Substitutions in a minibinder against an MmyB-like ligand binding domain

The target was an MmyB-like transcription regulator ligand binding domain-containing protein from Actinomycetes, possibly just one domain of it. Its site was a patch of helices and neighbouring loops.

Target sequence: MDELLQQFLDNQAPSPALVTDVAWNVVGYNAPFLDWFPWAAHQANQMRWAFLSPEAREQLVNWEHDWAPSYLGQIRYERARHPKNKALRCLERDILAASSEVRDMWDRREMVEHADGALRRIRLPHHRGREVAVRLVGLRPMRSDRLRLIVLMESPDEPPSGNQPNASRRVP

Starting minibinder, 64 residues: VDFARLTLEQLFDLADRDPATVLRFAQARPRSEGERRKQSYAAYHFAHHGSPDARRAARELLRQ

The predicted pose of the binder on its target:
């Protein structure tokens, strides 16, 4: 891993940051990422963790609706862009072979419904199961189209109550 | 204790409350892939969040 790229990852603290290749093999991460995602210490691939590790569903809140469809869409997109990439072919094959639920999602080809910067939730096992709301920022280094940078920007949960007495008093 | 079935939160809470038991688990021969995954999680948890003694034991495990 490029030392300058690692410095960039470290400078994103306290935001968790991850670098993968096109097939989601982990290239590097910063300390906040490992703190949020213990799997990074011993799993080589983000998507294999997300689909094949039972522990992923403990952390990816509402995995079935907020994470899996989006991830499958991204895999399908990268497979189309890199049809000869063996790592991507093996990833798709292994994920689909392991679960009929995932295979059904894949076969339906449902549009991934999320707004740009959609808010998602992650449960943090090192922090007593605290849930945090994040937006994922994906970046591609200009000098390398084979890498993907992902930064998780923590956002506050839904703003406090939409019940605002001041707004009601505009119409006495 | 059925370690393979613990959630990560439960595993890490147990590691903090009873580190000796979880260290023995991490050092044992795993009986399943689920146990192997939880052993890895436990070892890395101790390496980053454990007492000085637990951190040293975890580093020995991770060298293997």
């Amino acid at each position: 891993m490029d030392e300058l790229l690692q410095q960039f990852l470290d400078n994103q603290a306290p935001s968790p940051a991850l670098v993968t290749d096109v097939a989601w093999n982990v290239v590097g991460y910063n300390a906040p990422f490992l703190d949020w995602f213990p799997w990074a210490a011993h799993q080589a691939n983000q998507m294999r963790w997300a689909f094949l590790s039972p522990e992923a569903r403990e952390q990816l809140v509402n995995w079935e609706h907020d994470w899996a469809p989006s991830y499958l869409g991204q895999i399908r997109y990268e497979r189309a862009r890199h049809p000869k990439n063996k790592a991507l072919r093996c990833l798709e094959r292994d994920i689909l072979a392991a679960s009929s639920e995932v295979r059904d999602m894949w076969d339906r080809r449902e549009m991934v419904e999320h707004a740009d910067g959609a808010l998602r939730r992650i449960r943090l096992p090192h922090h007593r199961g605290r849930e945090v709301a994040v937006r994922l920022v994906g970046l591609r280094p200009m000098r390398s189209d084979r890498l993907r940078l992902i930064v998780l920007m923590e956002s506050p949960d839904e703003p406090p109550s939409g019940n605002q007495p001041n707004a009601s008093r505009r119409v006495p | 204790v059925d370690f393979a079935r613990l959630t990560l939160e439960q595993l890490f809470d147990l590691a903090d409350r009873d580190p000796a038991t979880v260290l023995r688990f991490a050092q044992a021969r795993p009986r399943s892939e689920g146990e192997r995954r939880k052993q890895s999680y436990a070892a890395y948890h101790f390496a980053h969040h454990g007492s000085p003694d637990a951190r040293r034991a975890a580093r020995e495990l991770l060298r293997q």

On the target, the site took in helical residues from L34 to H42 and from E55 to Q59, plus the loop from P125 to R128. All the structures and outcomes here were computed, and none was measured in a lab. Substitutions are always on the binder, and each candidate was compared with the parent sequence, meaning the best design up to that point.

The first candidate was A4S+S40A+Y41Q. A4 had no steady contact, while in binder helix 3, S40 rested on target H42 and Y41 lay against target P38, W39, H42 and E55. After these substitutions, the predicted affinity was far lower. No reliable pose emerged. Losing the tyrosine was a plausible cause, although the three changes were not separated.

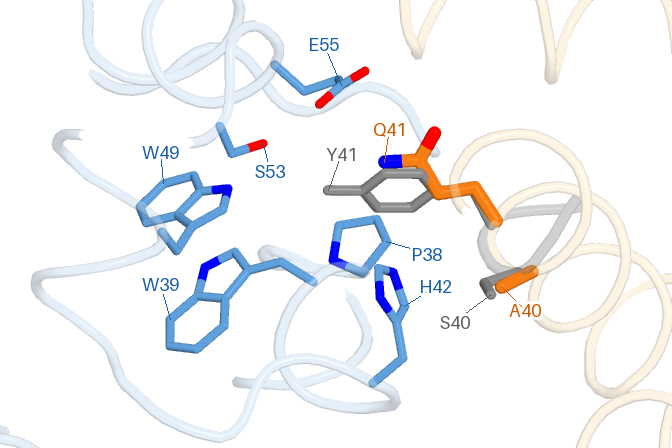
Y41Q and S40A overlaid on the parent pose near target P38, W39, H42 and E55, with old side chains gray, new ones orange and target residues blue. The close-ups each come from a single predicted structure, whose polar contacts are dashed; a bond that most other predictions lack is treated as absent in the text.

L8K changed a helix 1 leucine that touched target E55 and P125 and made a backbone hydrogen bond to E58. According to the prediction, it made the binder far worse at holding the target. The binder could not be placed with confidence, perhaps because a long, charged side chain suited the surface by P125 poorly.

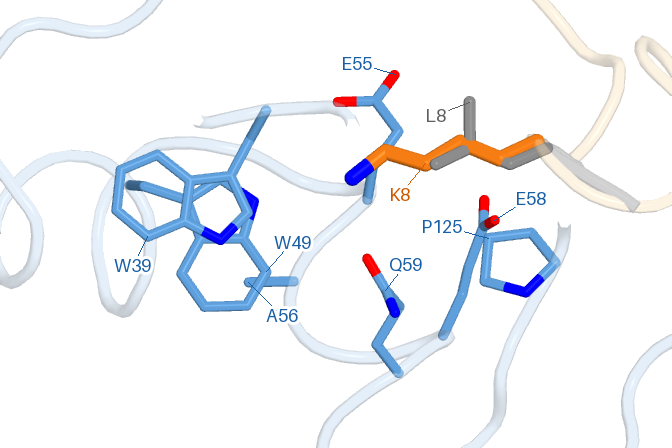
L8K overlaid on the parent pose near target E55, E58, Q59 and P125.

R37V replaced a helix 3 arginine that leaned on target P54 and formed a salt bridge with E55. Modelled affinity increased relative to the parent sequence, and R37V was carried forward. The valine only grazed target W39, W49, S53 and E55, but the pose shifted, bringing binder R36 onto target H42 and binder S40 onto target P38. The gain may have come from this reseating.

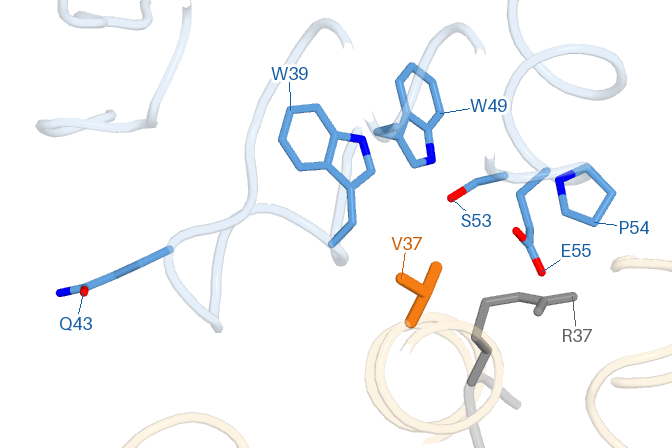
R37V beside target W39, W49, P54 and E55.

F12L altered a helix 1 residue that now touched only target P125. This variant's predicted affinity increased, and it became the parent sequence. L12 reached both target P125 and H126, while binder L8 regained target P125 and binder V37 settled on target W39. A leucine probably fitted against the loop more easily than a rigid ring.

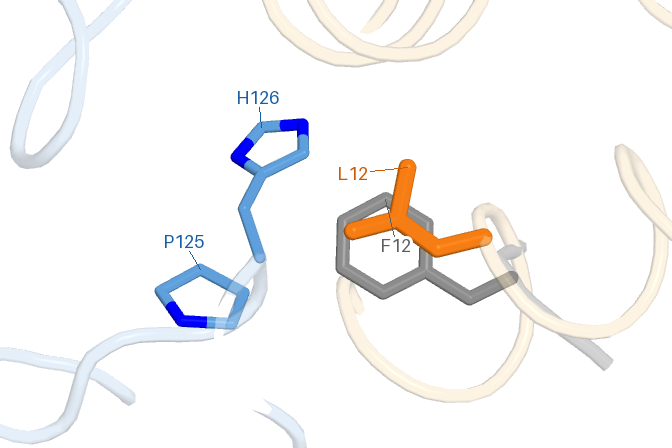
F12L beside target P125 and H126.

In E9D+Y41L+L61V, E9 and L61 had only brushed target E58 and H42, respectively. Y41 had sat among target P38, W39, Q59, P125 and H126, with a hydrogen bond to Q59 and a backbone one to H126. What followed for computed binding was severe impairment, with no dependable pose. Y41L was the likeliest culprit, since leucine has neither ring nor hydroxyl, but it was not tested alone.

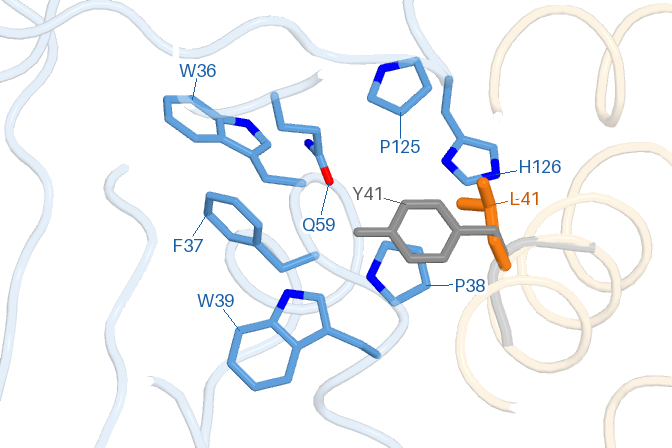
Y41L overlaid on the parent pose near target P38, W39, Q59 and H126.

E9R reversed the charge of the glutamate that skimmed target E58. Following this substitution, the modelled complex was about equally stable, and the parent sequence stayed. The arginine also made only glancing contact with E58, which suggested that charge here mattered little.

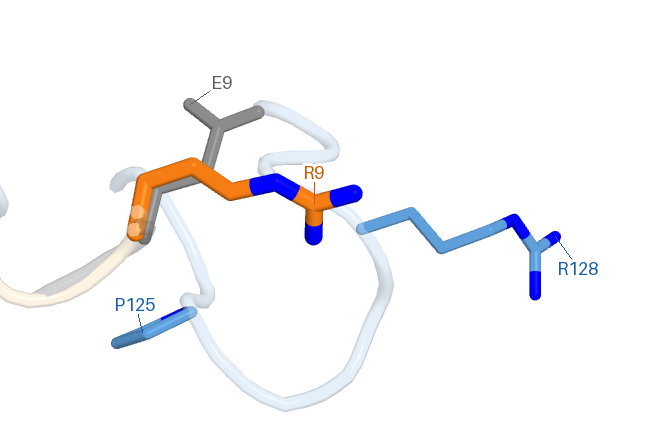
E9R with target P125 and R128.

Y41H exchanged the tyrosine lodged between target P38, W39, Q59 and the loop for a smaller, more polar ring. Afterwards, the expected affinity was far lower. The pose shifted, leaving H41 against target L34. Histidine apparently could not reproduce the tyrosine's packing and its reach to Q59.

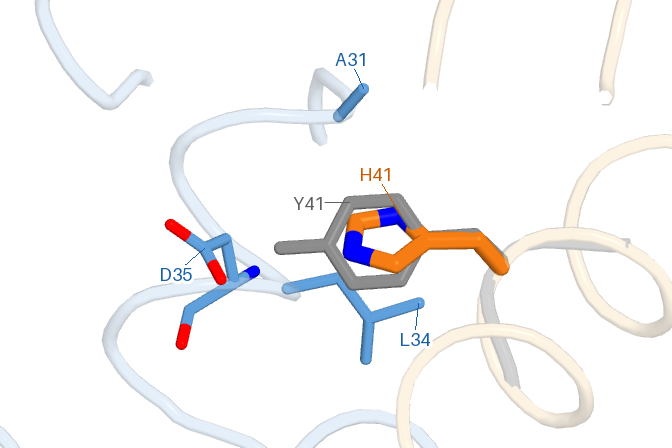
Y41H near target A31, L34 and D35, with the parent binder overlaid on the new pose.

R36S+K38R+Q64T changed an arginine resting on target H42, a lysine paired with target E55, and the terminal glutamine near target A41 and H42. The prediction made the binder no better or worse at holding the target, so the set was not kept. S36 made a backbone hydrogen bond to H42 and R38 preserved the salt bridge. Binder E33 gained a salt bridge to target R48, while binder S40 lost its hydrogen bond to H42, so gains and losses may have cancelled.

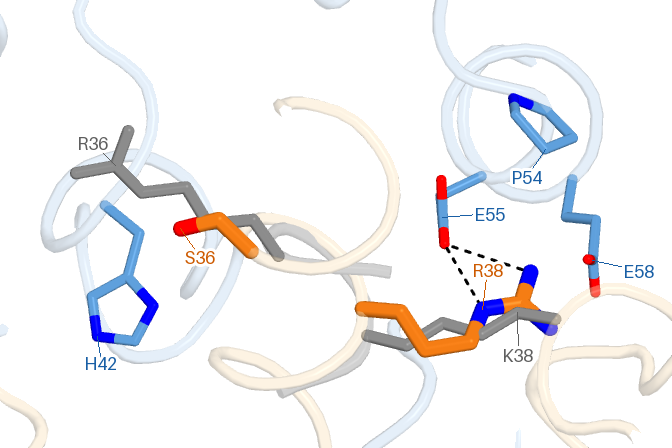
K38R and R36S with target H42, P54, E55 and E58.

L8K+V37Y+L62Y involved three nonpolar contacts: L8 on target E55, E58 and P125, V37 on target W39 and W49, and L62, in helix 4, on target A41. Predicted affinity decreased sharply relative to the parent sequence, and no convincing pose was found. L8K had done as much alone, so this said little about either tyrosine.

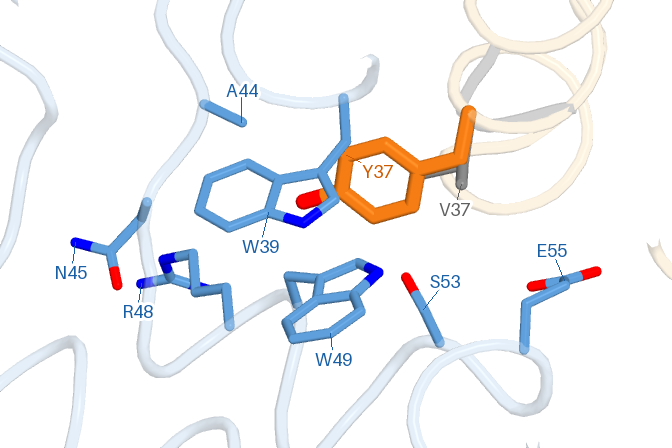
V37Y overlaid on the parent pose near target W39, R48, W49 and E55.

L8V shortened that same leucine on target E55, E58 and P125. The variant's computed affinity decreased. V8 kept these contacts and the backbone bond to E58, but binder L12 and Y41 both lost target P125, and Y41 also lost target W39. Valine branches close to the backbone, which may have nudged the helix and disturbed nearby packing.

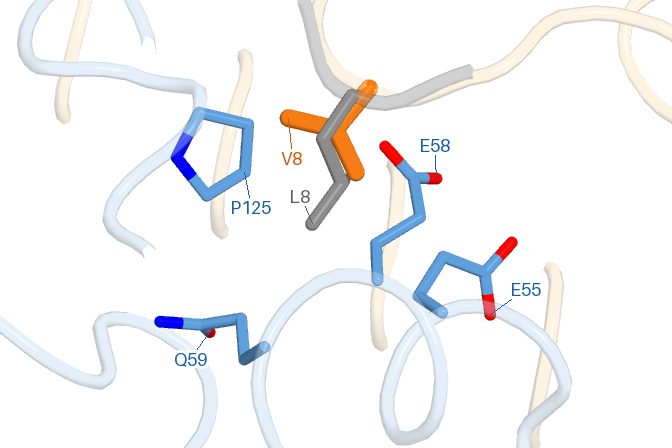
L8V beside target E55, E58, Q59 and P125.

The binder was next changed by L12Y, where the leucine lay on target P125 and H126. The predicted consequence was impaired binding. Y12 held only P125, and binder L8 and V37 lost the contacts they had gained with F12L. Both aromatic residues thus trailed leucine, consistent with limited room beside the loop.

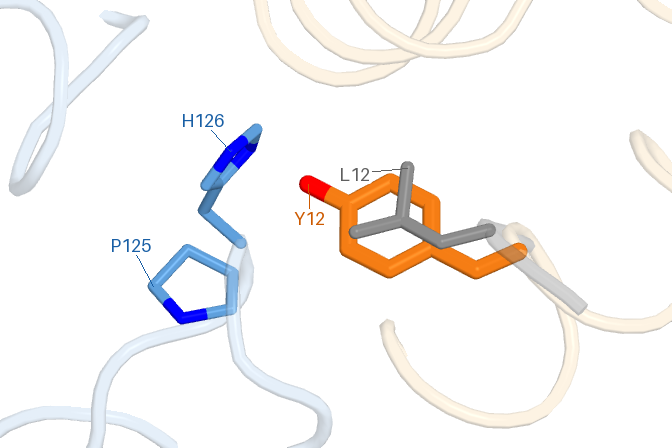
L12Y beside target P125 and H126.

L8P+E9W+R36M replaced the leucine on target E55, E58 and P125, the glutamate near E58, and the arginine on target H42. Following these changes, the complex was predicted to be about as stable as before, and they were not adopted. P8 and M36 kept the old packing, while W9 hydrogen-bonded to E58 and spread over target R123, L124, P125 and G129. Proline, having no amide hydrogen, lost the backbone bond to E58, which may have offset the added surface.

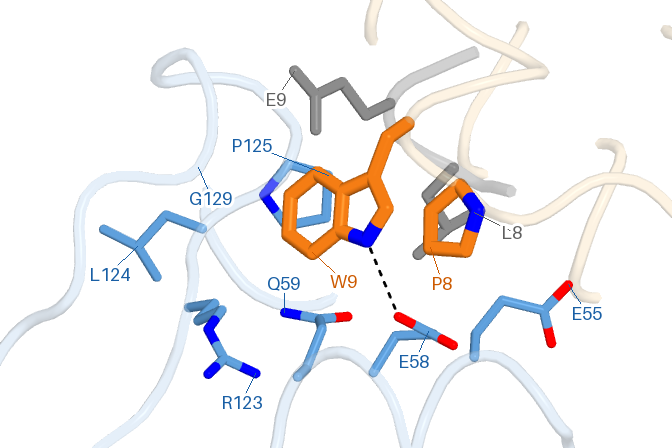
L8P and E9W with target E55, E58, R123 and P125.

Y44R replaced a helix 3 tyrosine that covered target L34, D35, P38 and H126 and hydrogen-bonded to D35. After this substitution, the modelled affinity was far lower, and the binder's placement became uncertain. Despite the acidic D35, a long cationic side chain probably sat badly on this partly nonpolar patch.

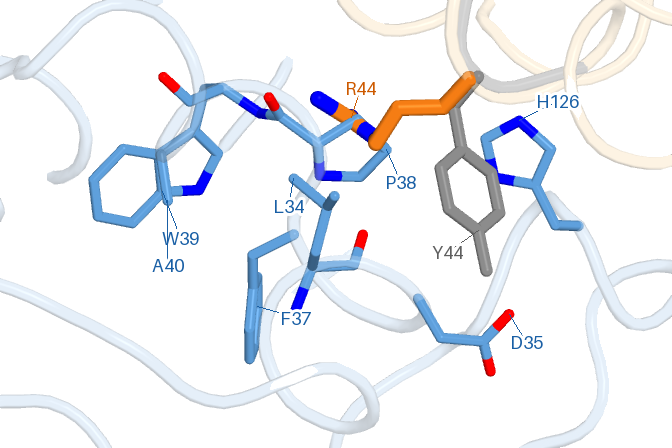
Y44R overlaid on the parent pose near target L34, D35, P38 and H126.

S40E changed the serine that sat on target P38 and hydrogen-bonded to H42. By the prediction, it left the binder much worse at holding the target. The binder took a different pose, with E40 just skirting target R109 and M111. The original spot was likely too tight for a larger, charged residue.

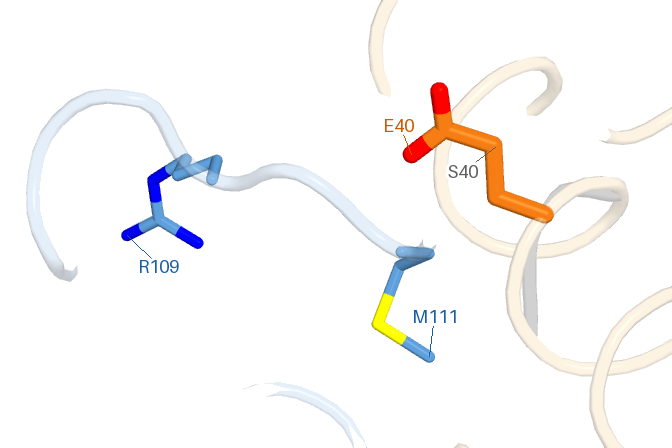
S40E near target R109 and M111, with the parent binder overlaid on the new pose.

L62F enlarged the helix 4 leucine on target A41. Relative to the parent sequence, expected affinity decreased. F62 kept A41 and added target L34 and H42, so the contacts did not explain the drop.

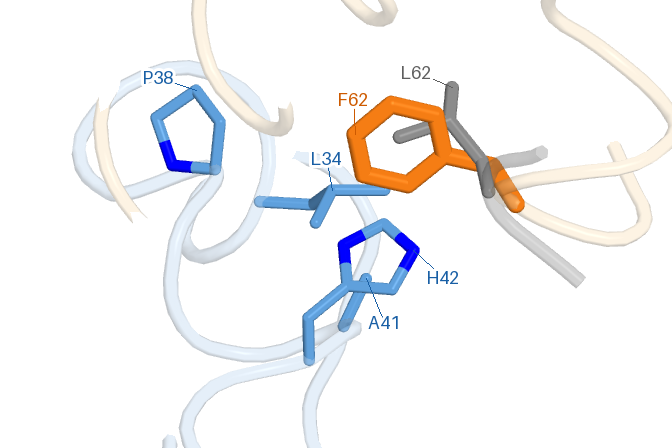
L62F beside target L34, P38, A41 and H42.

S40Q put a neutral amide in place of the serine by target P38 and H42. This variant's predicted affinity decreased. Q40 stayed on P38 without the bond to H42, and binder V37 came off target W39 and W49. Taken with S40E, this suggested that length was costly here and negative charge added to the cost.

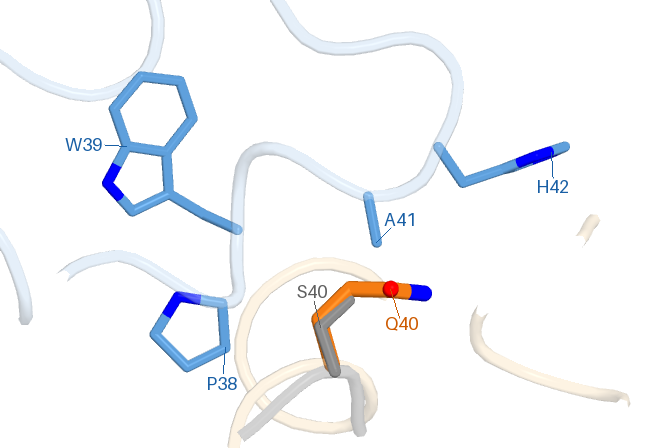
S40Q beside target P38, W39, A41 and H42.

L8A+Y44G+L61V trimmed three side chains: L8 on target E55, E58 and P125, Y44 on target L34, D35, P38 and H126, and L61 at the edge of target H42. What followed for modelled binding was enhancement, and all three were carried forward. A8 kept P125 and the backbone bond to E58, whereas G44 and V61 hardly met the target. Binder E9 gained a backbone bond to E58, binder D16 formed a salt bridge with target R128, and binder S40 traded its bond to H42 for one to the backbone of target W39. Less bulk may have let the helices sit closer, but no single substitution could be credited.

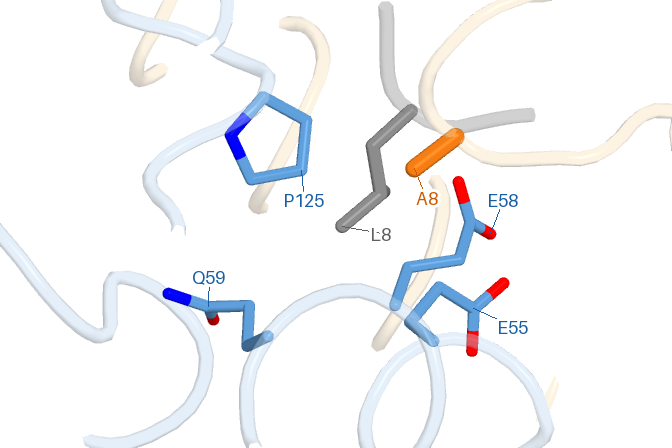
L8A beside target E55, E58, Q59 and P125.

A8N replaced the alanine that touched target P125 and bonded through its backbone to E58. Following this substitution, the computed complex was far less stable, with no trustworthy pose. As with lysine, a polar side chain seemed ill suited to this close approach.

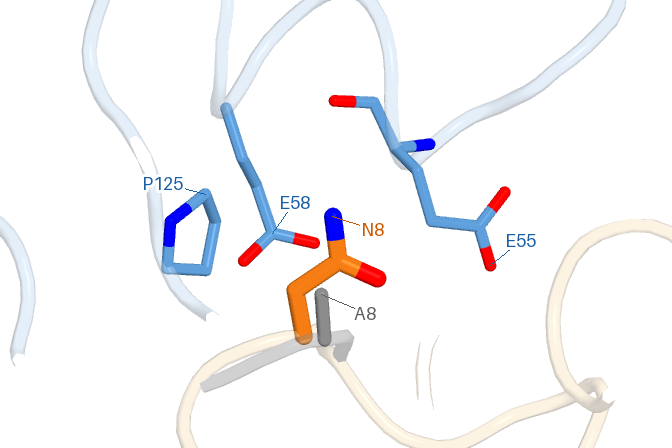
A8N overlaid on the parent pose near target E55, E58 and P125.

The best design overall carried L8A+F12L+R37V+Y44G+L61V. It had a confidently modelled interface and was predicted to bind far better than the start.

Final sequence: VDFARLTAEQLLDLADRDPATVLRFAQARPRSEGERVKQSYAAGHFAHHGSPDARRAAREVLRQ

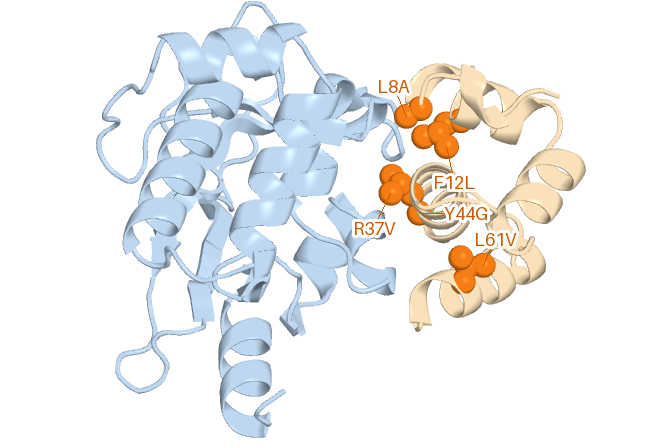
The whole final complex, with the target pale blue, the binder pale orange and side chains that differ from the start as orange spheres.

For this target, the predictions favored an interface centred on binder Y41, whose ring lay against target P38, W39, E55, Q59 and H126, with hydrogen bonds to W49 and Q59. Around it, they favored compact residues: valine at 37 against target W39 and serine at 40 against target P38. Glycine served at 44, at least alongside A8 and V61, and either lysine or arginine at 38 could pair with target E55.

In binder helix 1, the preferred arrangement had a small nonpolar residue at 8 with its backbone bonded to target E58, leucine at 12 on target P125 and H126, and aspartate at 16 facing target R128. Position 9 was more permissive. The predictions argued against replacing Y41, and against lysine, asparagine or valine at 8, aromatics at 12, long side chains at 40, arginine at 37 or 44, and phenylalanine at 62. Overall, they rewarded a close fit around the tyrosine more than added bulk.